Interviewer: The target is a FecR domain-containing protein from Gammaproteobacteria.

Target sequence: MLRVLGLAAGVGGAAWLAREEGAILLADHRTAPGQRLAVELEDGSRLLLNTRSAVDVRFDAGQRLLRLRAGEILLESAAMHGRRDARPLIVATEHGAVQALGTRFTVRLFDGRTVVNV

Starting minibinder sequence: SGPMRFEFHYDAENNKSTVIYRKGDKIIEKTVPGEFLMLKFDEEKNAYIVYDKDGNVLLTVSADDD

Folding the sequences together gives this model.
């Protein structure tokens, strides 16, 4: 449909960078280049943010949603989760979603794709 | 017993989603219309399953594979 390529590189690139930076700045948890961060979530899961990462936490009565905005996370849904939380634990990106059960996995957001390692 | 890797790509220009599954030498690629794919673990089948936005199964891979 609409395609912006080549000739608008200067303008399109600057607008894109400003949008990405805004989303990162508004994220619930974020890391700078070279920074890593460990977060314990309210359900006892452990979330590790790699460098240059941004994630929103949206837990409610129906689901435990993490929205990855940039970078990479490791989620330990607590293999230590011997116990039930009926709410699915979901990691979402602009490319898809992962509902993990009982294991540890990574989700990394690249340009144009999301990579999940289990 | 090697690591499993799922790669999701959304081509907004053509409104198509692609999953690439990789484990060892095994590679499976599926492309369907629409956005947002869902990866879930199915306990009864002991398998990872990828669904499209409408709930149709695109890919099933056993968790027991080496």
């Amino acid at each position: 449909m609409l395609r912006v390529l080549g000739l608008a590189a200067g303008v399109g690139g600057a607008a894109w960078l400003a949008r990405e930076e805004g989303a990162i700045l508004l994220a619930d948890h974020r890391t700078a280049p070279g920074q890593r961060l460990a977060v314990e979530l309210e359900d006892g899961s452990r979330l590790l943010l790699n460098t240059r990462s941004a994630v929103d936490v949206r837990f409610d009565a129906g689901q435990r949603l993490l929205r990855l905005r940039a970078g990479e996370i490791l989620l330990e849904s607590a293999a230590m989760h011997g116990r039930r939380d009926a709410r699915p634990l979901i990691v979402a990106t602009e490319h898809g979603a992962v509902q993990a059960l009982g294991t540890r996995f990574t989700v990394r957001l690249f340009d144009g794709r999301t990579v999940v390692n289990v | 017993s090697g690591p499993m890797r799922f790669e999701f790509h959304y081509d907004a220009e053509n409104n198509k989603s692609t999953v690439i599954y990789r484990k060892g030498d095994k590679i499976i690629e599926k492309t369907v219309p629409g956005e947002f794919l869902m990866l879930k673990f199915d306990e009864e089948k002991n398998a990872y399953i990828v669904y499209d936005k409408d709930g149709n199964v695109l890919l099933t891979v056993s968790a027991d594979d080496d």

All structures and binding changes discussed here are computational predictions, not observations.

In the first round, would R5F with Y48Q disrupt binding? Binder Arg5 rests against target Val115, and binder Tyr48 against target Val118.

Designer: Yes, predicted binding is badly disrupted, so the starting design remains our template. Phe5 lies against target Asn117 instead, and Gln48 only grazes target Leu101 and Val118. Losing the aromatic cover over Val118 may be costly, but the two changes cannot be separated.

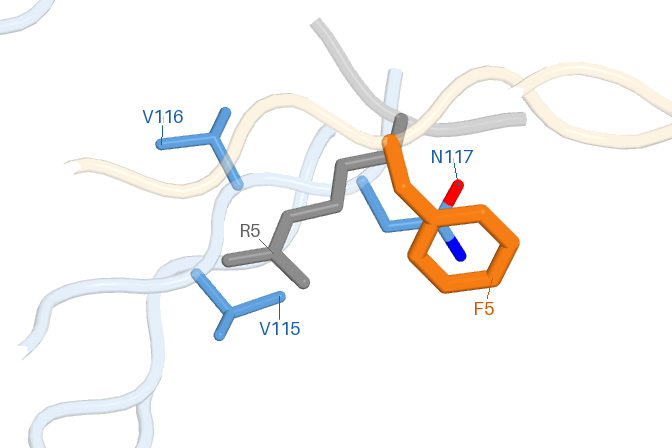
R5F is shown near target Val115, Val116 and Asn117, with the old side chain gray, the new one orange and target residues blue. Only one of the repeated predictions is pictured each time, with dashes for its possible hydrogen bonds; the text follows the consensus of the predictions, so the two can differ.

Interviewer: In the binder's first strand, Pro3 brushes target Val118 and Arg5 meets target Val115. If I introduce P3D and R5Q, does binding go down?

Designer: No, predicted binding goes up, and both changes enter the template. Binder Asp3 and Gly2 form backbone hydrogen bonds with target Val118, while Gln5 touches both Val115 and Asn117 on the target. Proline lacks an amide hydrogen, so replacing it plausibly extends the strand pairing, though either change could be responsible.

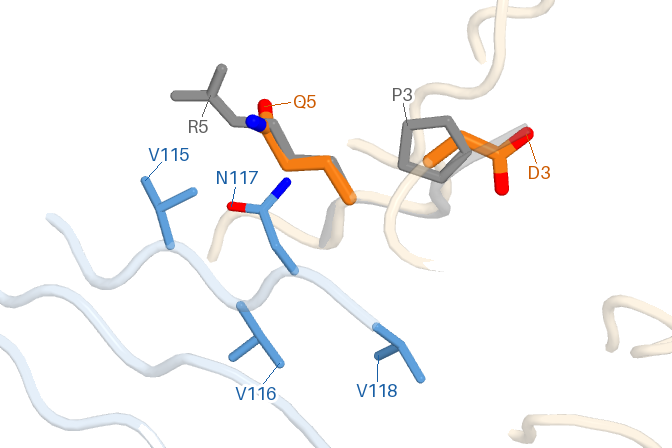
P3D and R5Q appear beside target Val115 through Val118.

Interviewer: Binder Glu7 contacts target Val115 and forms a salt bridge with target Arg113, while binder Glu43, in a loop, skims target Leu101. Do E7P and E43Q make a better or a worse binder?

Designer: A far worse one in the model, so neither is kept. Pro7 loses the salt bridge and hardly reaches target Thr114 and Val115. Gln43 has no lasting contact, although binder Tyr10 gains one with target His95. The lost charge pair and a proline within the pairing strand are the likeliest causes.

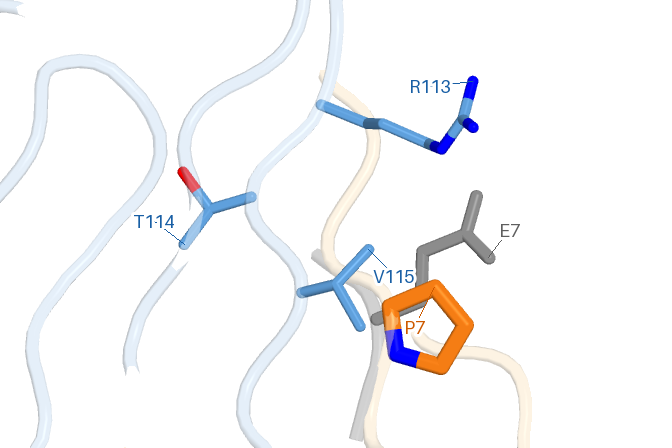
E7P is shown with target Arg113, Thr114 and Val115.

Interviewer: Lys40, in the binder's fourth strand, leans on target Gln99. Is the K40S version a better binder than the template?

Designer: No, they are predicted to be on par, and Lys40 stays. The shorter serine scarcely reaches Gln99, which suggests that this side-chain contact contributes little.

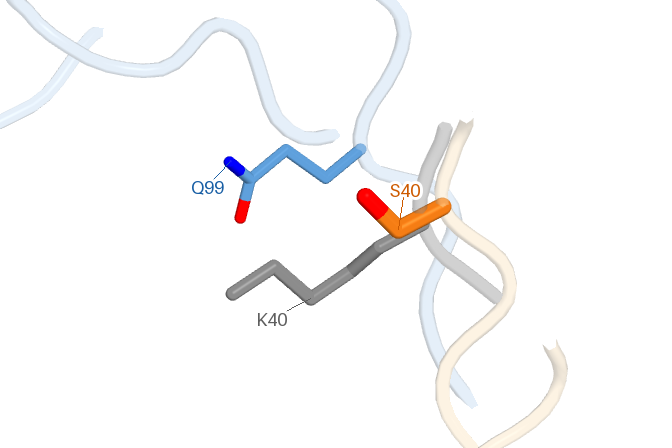
K40S is shown beside target Gln99.

Interviewer: Binder Met4, in the first strand, shares a backbone hydrogen bond with target Val118. Would M4H disrupt binding?

Designer: No, it enhances predicted binding and joins the template. His4 keeps that bond, while binder Phe36 loses contact with target Gly96 and Ala97. These contacts do not explain the gain.

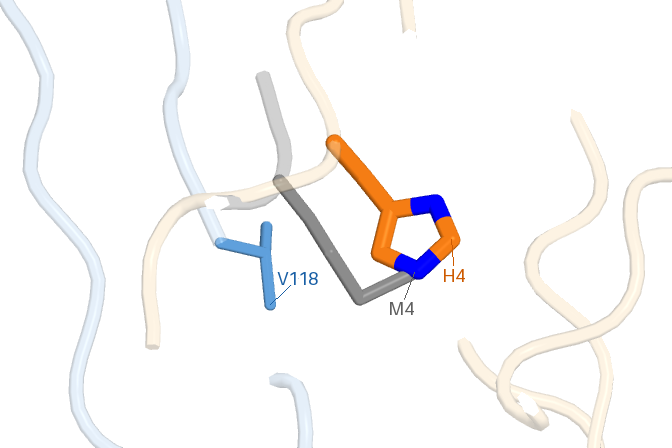
M4H appears next to target Val118.

Interviewer: Binder Phe41, in the fourth strand, sits against target Leu101. If I introduce F41V, does binding go down?

Designer: No, it holds steady in the model, and the template stands. Val41 makes backbone hydrogen bonds with target Gln99 and Leu101 and touches target Thr103 and Val118. Binder Met38 also reaches Gln99. The added pairing may offset the loss of the ring.

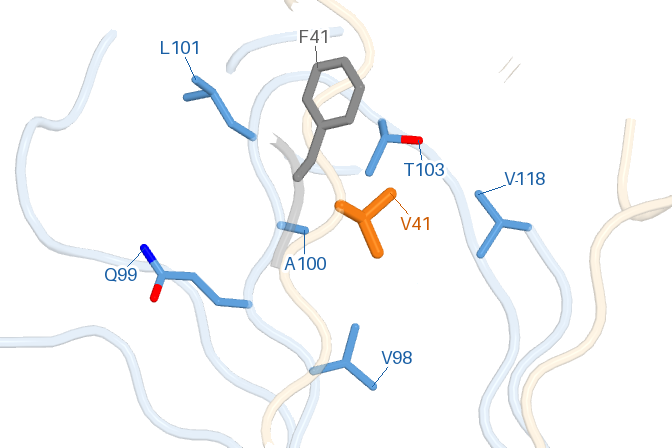
F41V is shown among target Val98 through Leu101, Thr103 and Val118.

Interviewer: In the current template, binder Lys40 only brushes target Gln99 and Leu101. Does K40E make the binder better or worse?

Designer: Worse, by prediction, so it is dropped. Glu40 has the same faint contacts, and binder Phe8 gains one with target Thr114, so the contacts offer no clear cause. Since serine is tolerated, the negative charge may matter more than the loss of lysine.

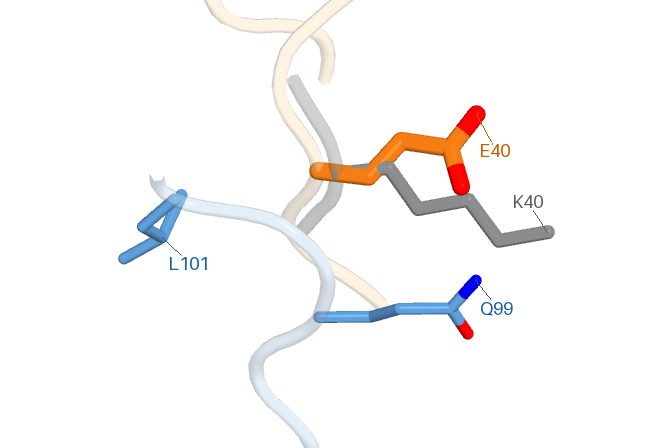
K40E is shown with target Gln99 and Leu101.

Interviewer: Binder loop residues Ala12 and Glu35 have no stable contact with the target. Does a version with A12V and E35I bind better than the template?

Designer: No, computed binding is comparable, and neither is adopted. Val12 stays unengaged and Ile35 just skims target Glu94. Binder Leu37 gains a backbone hydrogen bond with target His95, binder Phe8 trades target Val116 for Gly96, and binder Met38 leaves target Val98. These shifts may cancel out.

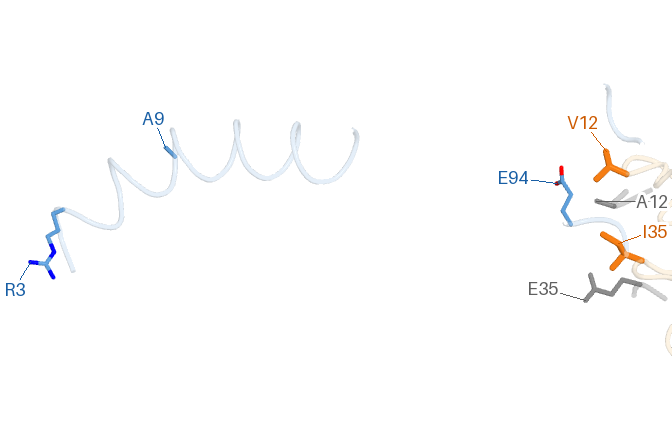
E35I and A12V appear with target Arg3, Ala9 and Glu94.

Interviewer: Binder Leu39, in the fourth strand, pairs its backbone with target Ala97 and Gln99 and nestles against target Val98 and Leu101. Would L39I, together with A12M at that unengaged loop position, disrupt binding?

Designer: Yes, predicted binding weakens, and both are discarded. Met12 finds no partner, while Ile39 keeps the pairing and Val98 but loses Leu101. Among other shifts, binder Phe8 and His9 lose target Val116 and Arg113, respectively. Isoleucine's branch near the backbone may fit poorly, but its effect is not isolated.

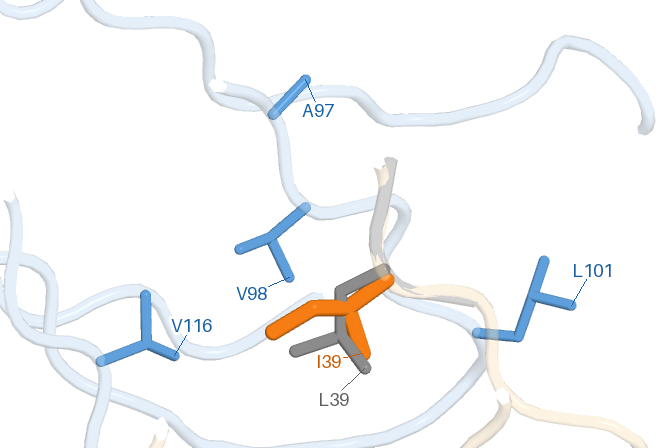
L39I is shown among target Ala97, Val98, Leu101 and Val116.

Interviewer: Neither Lys23, in the binder's second strand, nor its loop residue Glu35 steadily touches the target. If I introduce K23H and E35N, does binding drop?

Designer: No, it is expected to hold steady, and the template is unchanged. His23 makes no lasting contact, and Asn35 grazes target Glu94 and His95. Binder Phe36 regains target Gly96 and Ala97, perhaps balancing losses that include binder Asp3's backbone bond to target Val118.

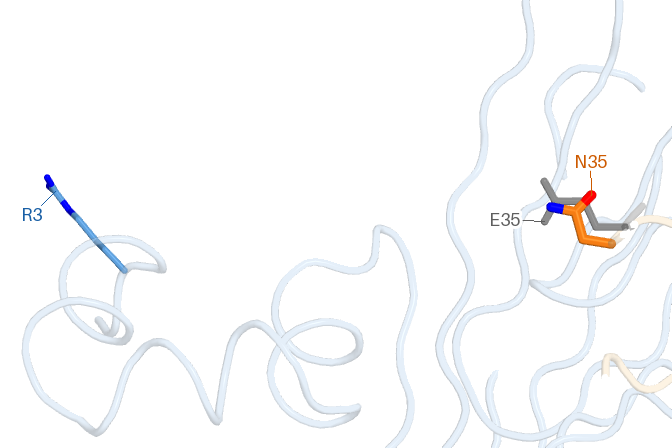
E35N is shown with target Arg3.

Interviewer: Binder Phe8, in the first strand, lies against target His95 and Val116 and pairs its backbone with target Thr114. Does F8M give a better or a worse binder?

Designer: Neither; predicted binding stays comparable, and Phe8 is retained. Met8 keeps the backbone bond and settles against Thr114 in place of His95 and Val116. A flexible hydrophobic side chain apparently can stand in for the ring.

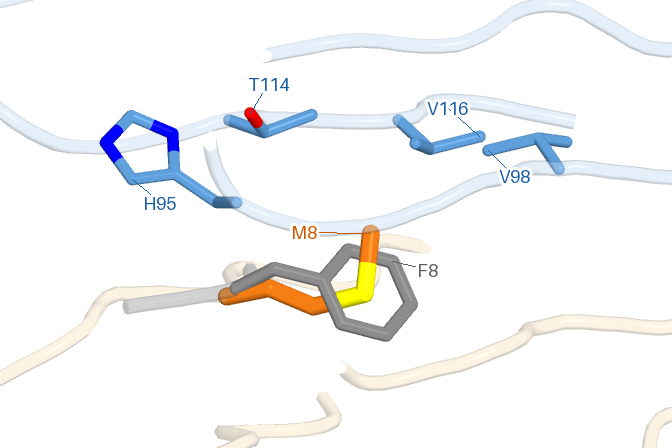
F8M appears among target His95, Val98, Thr114 and Val116.

Interviewer: Next along that strand, binder His9 rests on target Arg113. Is the H9V version a better binder than the template?

Designer: No, the model puts them level, so His9 stays. Val9 still meets Arg113, and binder Tyr10 gains a backbone hydrogen bond with target Gly112, though binder Glu7 loses its close fit against Arg113. The histidine ring seems dispensable.

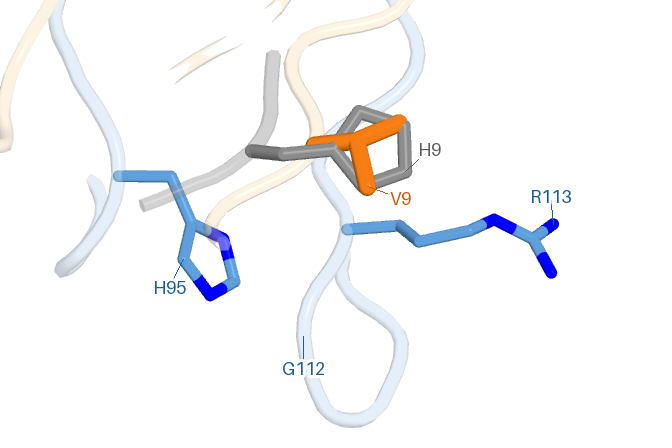
H9V is shown with target His95, Gly112 and Arg113.

Interviewer: Would L39A disrupt binding? It trims the binder leucine that touches target Val98 and Leu101.

Designer: No, predicted binding looks undisturbed, though the template keeps leucine. Ala39 loses both contacts but retains the backbone bonds to target Ala97 and Gln99. Binder Phe8 now reaches Val98, and binder Phe41 pairs with Gln99, possibly compensating. Losing Leu101 alone is therefore unlikely to explain the isoleucine round.

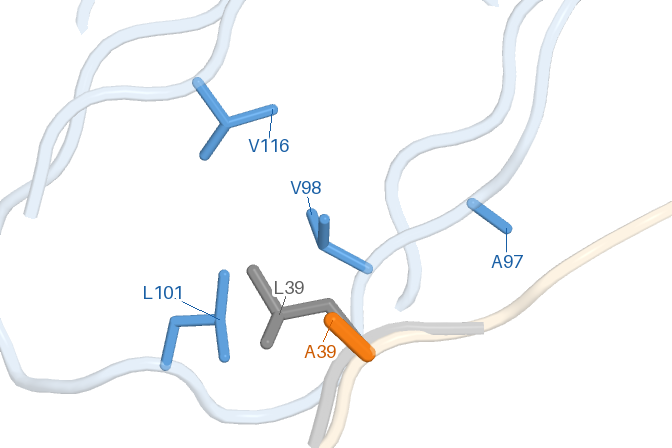
L39A is shown among target Ala97, Val98, Leu101 and Val116.

Interviewer: Binder Phe6, in the first strand, pairs with target Val116, and binder Leu39 again engages target Ala97 through Gln99 and Leu101. If I introduce F6I and L39M, does binding go down?

Designer: Yes, it drops sharply in the prediction, and neither is kept. Both positions retain their backbone bonds, but Met39 loses Leu101, and binder Phe8 and Met38 lose target Val116 and Val98, respectively. Similar losses are tolerated in other rounds, so they do not explain the size of the drop. The Phe6 ring might support the binder's own fold, but methionine could also be at fault.

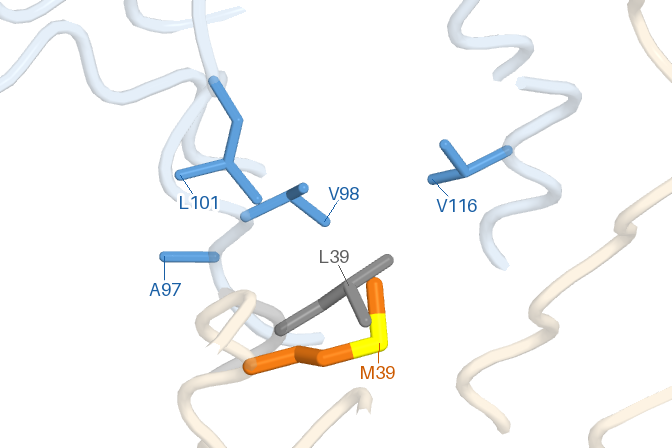
L39M appears with target Ala97, Val98, Leu101 and Val116.

Interviewer: Binder Phe36, in the loop before the fourth strand, has no persistent target contact in this template. Does F36P make the binder better or worse?

Designer: Better, according to the prediction, and it enters the template. Pro36 sits against target His95, and binder Phe8 adds contact with target Gly96. Proline restricts the backbone, which may hold this loop in a shape that suits the target.

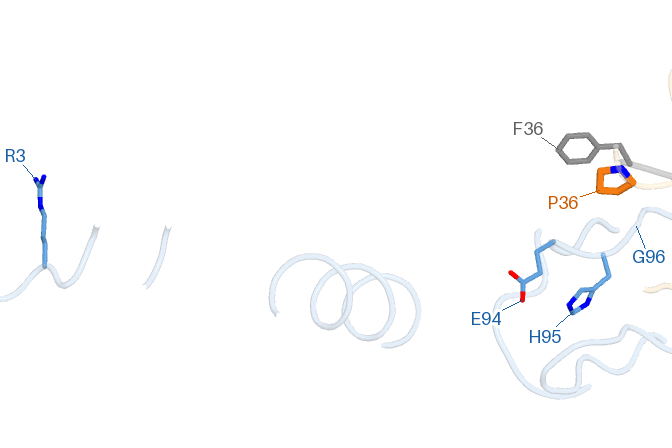
F36P is shown with target Arg3, Glu94, His95 and Gly96.

Interviewer: Binder Asp3 has a backbone hydrogen bond with target Val118. Does the D3L version bind better than the template?

Designer: No, they are on par in the model, and Asp3 stays. Leu3 loses that bond and only brushes target Asn117 and Val118, while binder Gln5 no longer rests on Asn117. The earlier gain therefore probably does not depend on aspartate specifically.

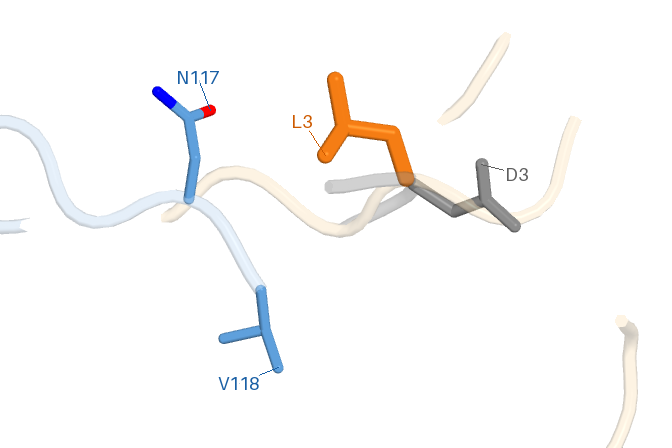
D3L is shown beside target Asn117 and Val118.

Interviewer: Binder Phe8 touches target His95, Gly96 and Val116 and pairs with Thr114. Tyr48, in the binder's fifth strand, covers target Leu101 and Val118. Would F8W with Y48F disrupt binding?

Designer: Yes, predicted binding is severely disrupted, so the template stands. Both new rings keep those contacts, and binder Met38 gains target Gln99, but binder His9 loses a hydrogen bond to the backbone of target Gly112. That hardly explains so large a fall. Tryptophan's bulk or the missing tyrosine hydroxyl could be responsible.

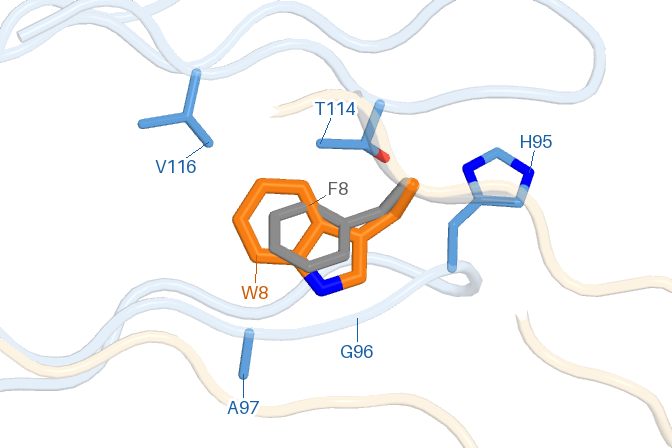
F8W appears among target His95, Gly96, Ala97, Thr114 and Val116.

Interviewer: Which design comes out best overall?

Designer: The one carrying P3D, M4H, R5Q and F36P. It is predicted to bind far better than the start, with a confidently modelled interface.

Final sequence: SGDHQFEFHYDAENNKSTVIYRKGDKIIEKTVPGEPLMLKFDEEKNAYIVYDKDGNVLLTVSADDD

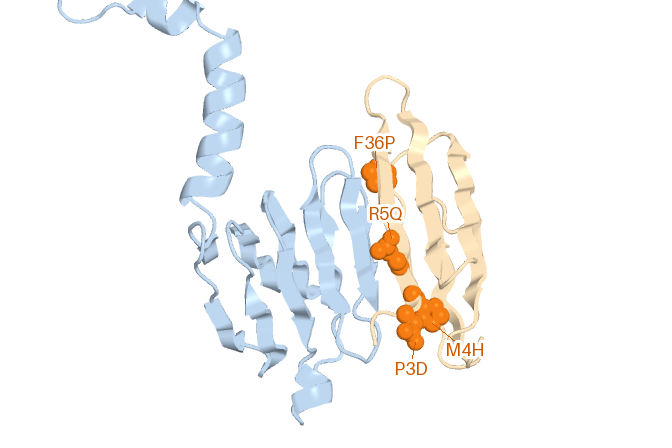
The final complex shows the target in pale blue and the binder in pale orange, with side chains that differ from the start as orange spheres.

Interviewer: What does this target want from a binder?

Designer: The predictions favor backbone pairing along two stretches. Binder Gly2, Asp3, His4, Phe6 and Phe8 bond along target Val118, Val116 and Thr114, while binder Leu37 and Leu39 bond along target Ala97 and Gln99.

On the binder's first strand, they favor histidine at position 4, glutamine at 5 beside target Asn117, glutamate at 7 opposite target Arg113, and a hydrophobic phenylalanine or methionine at 8. Elsewhere, they favor a loop proline at 36 against target His95. The best design also keeps binder Met38, Leu39, Phe41 and Tyr48 over the target's hydrophobic Ile90, Val98, Leu101 and Val118, although alanine at 39 or valine at 41 is tolerated.

The predictions argue against glutamate at binder position 40 and, less directly, proline in the first strand. They also suggest caution about replacing binder Phe6 or Tyr48, or placing tryptophan at 8 or isoleucine or methionine at 39, though all of those warnings come from paired changes.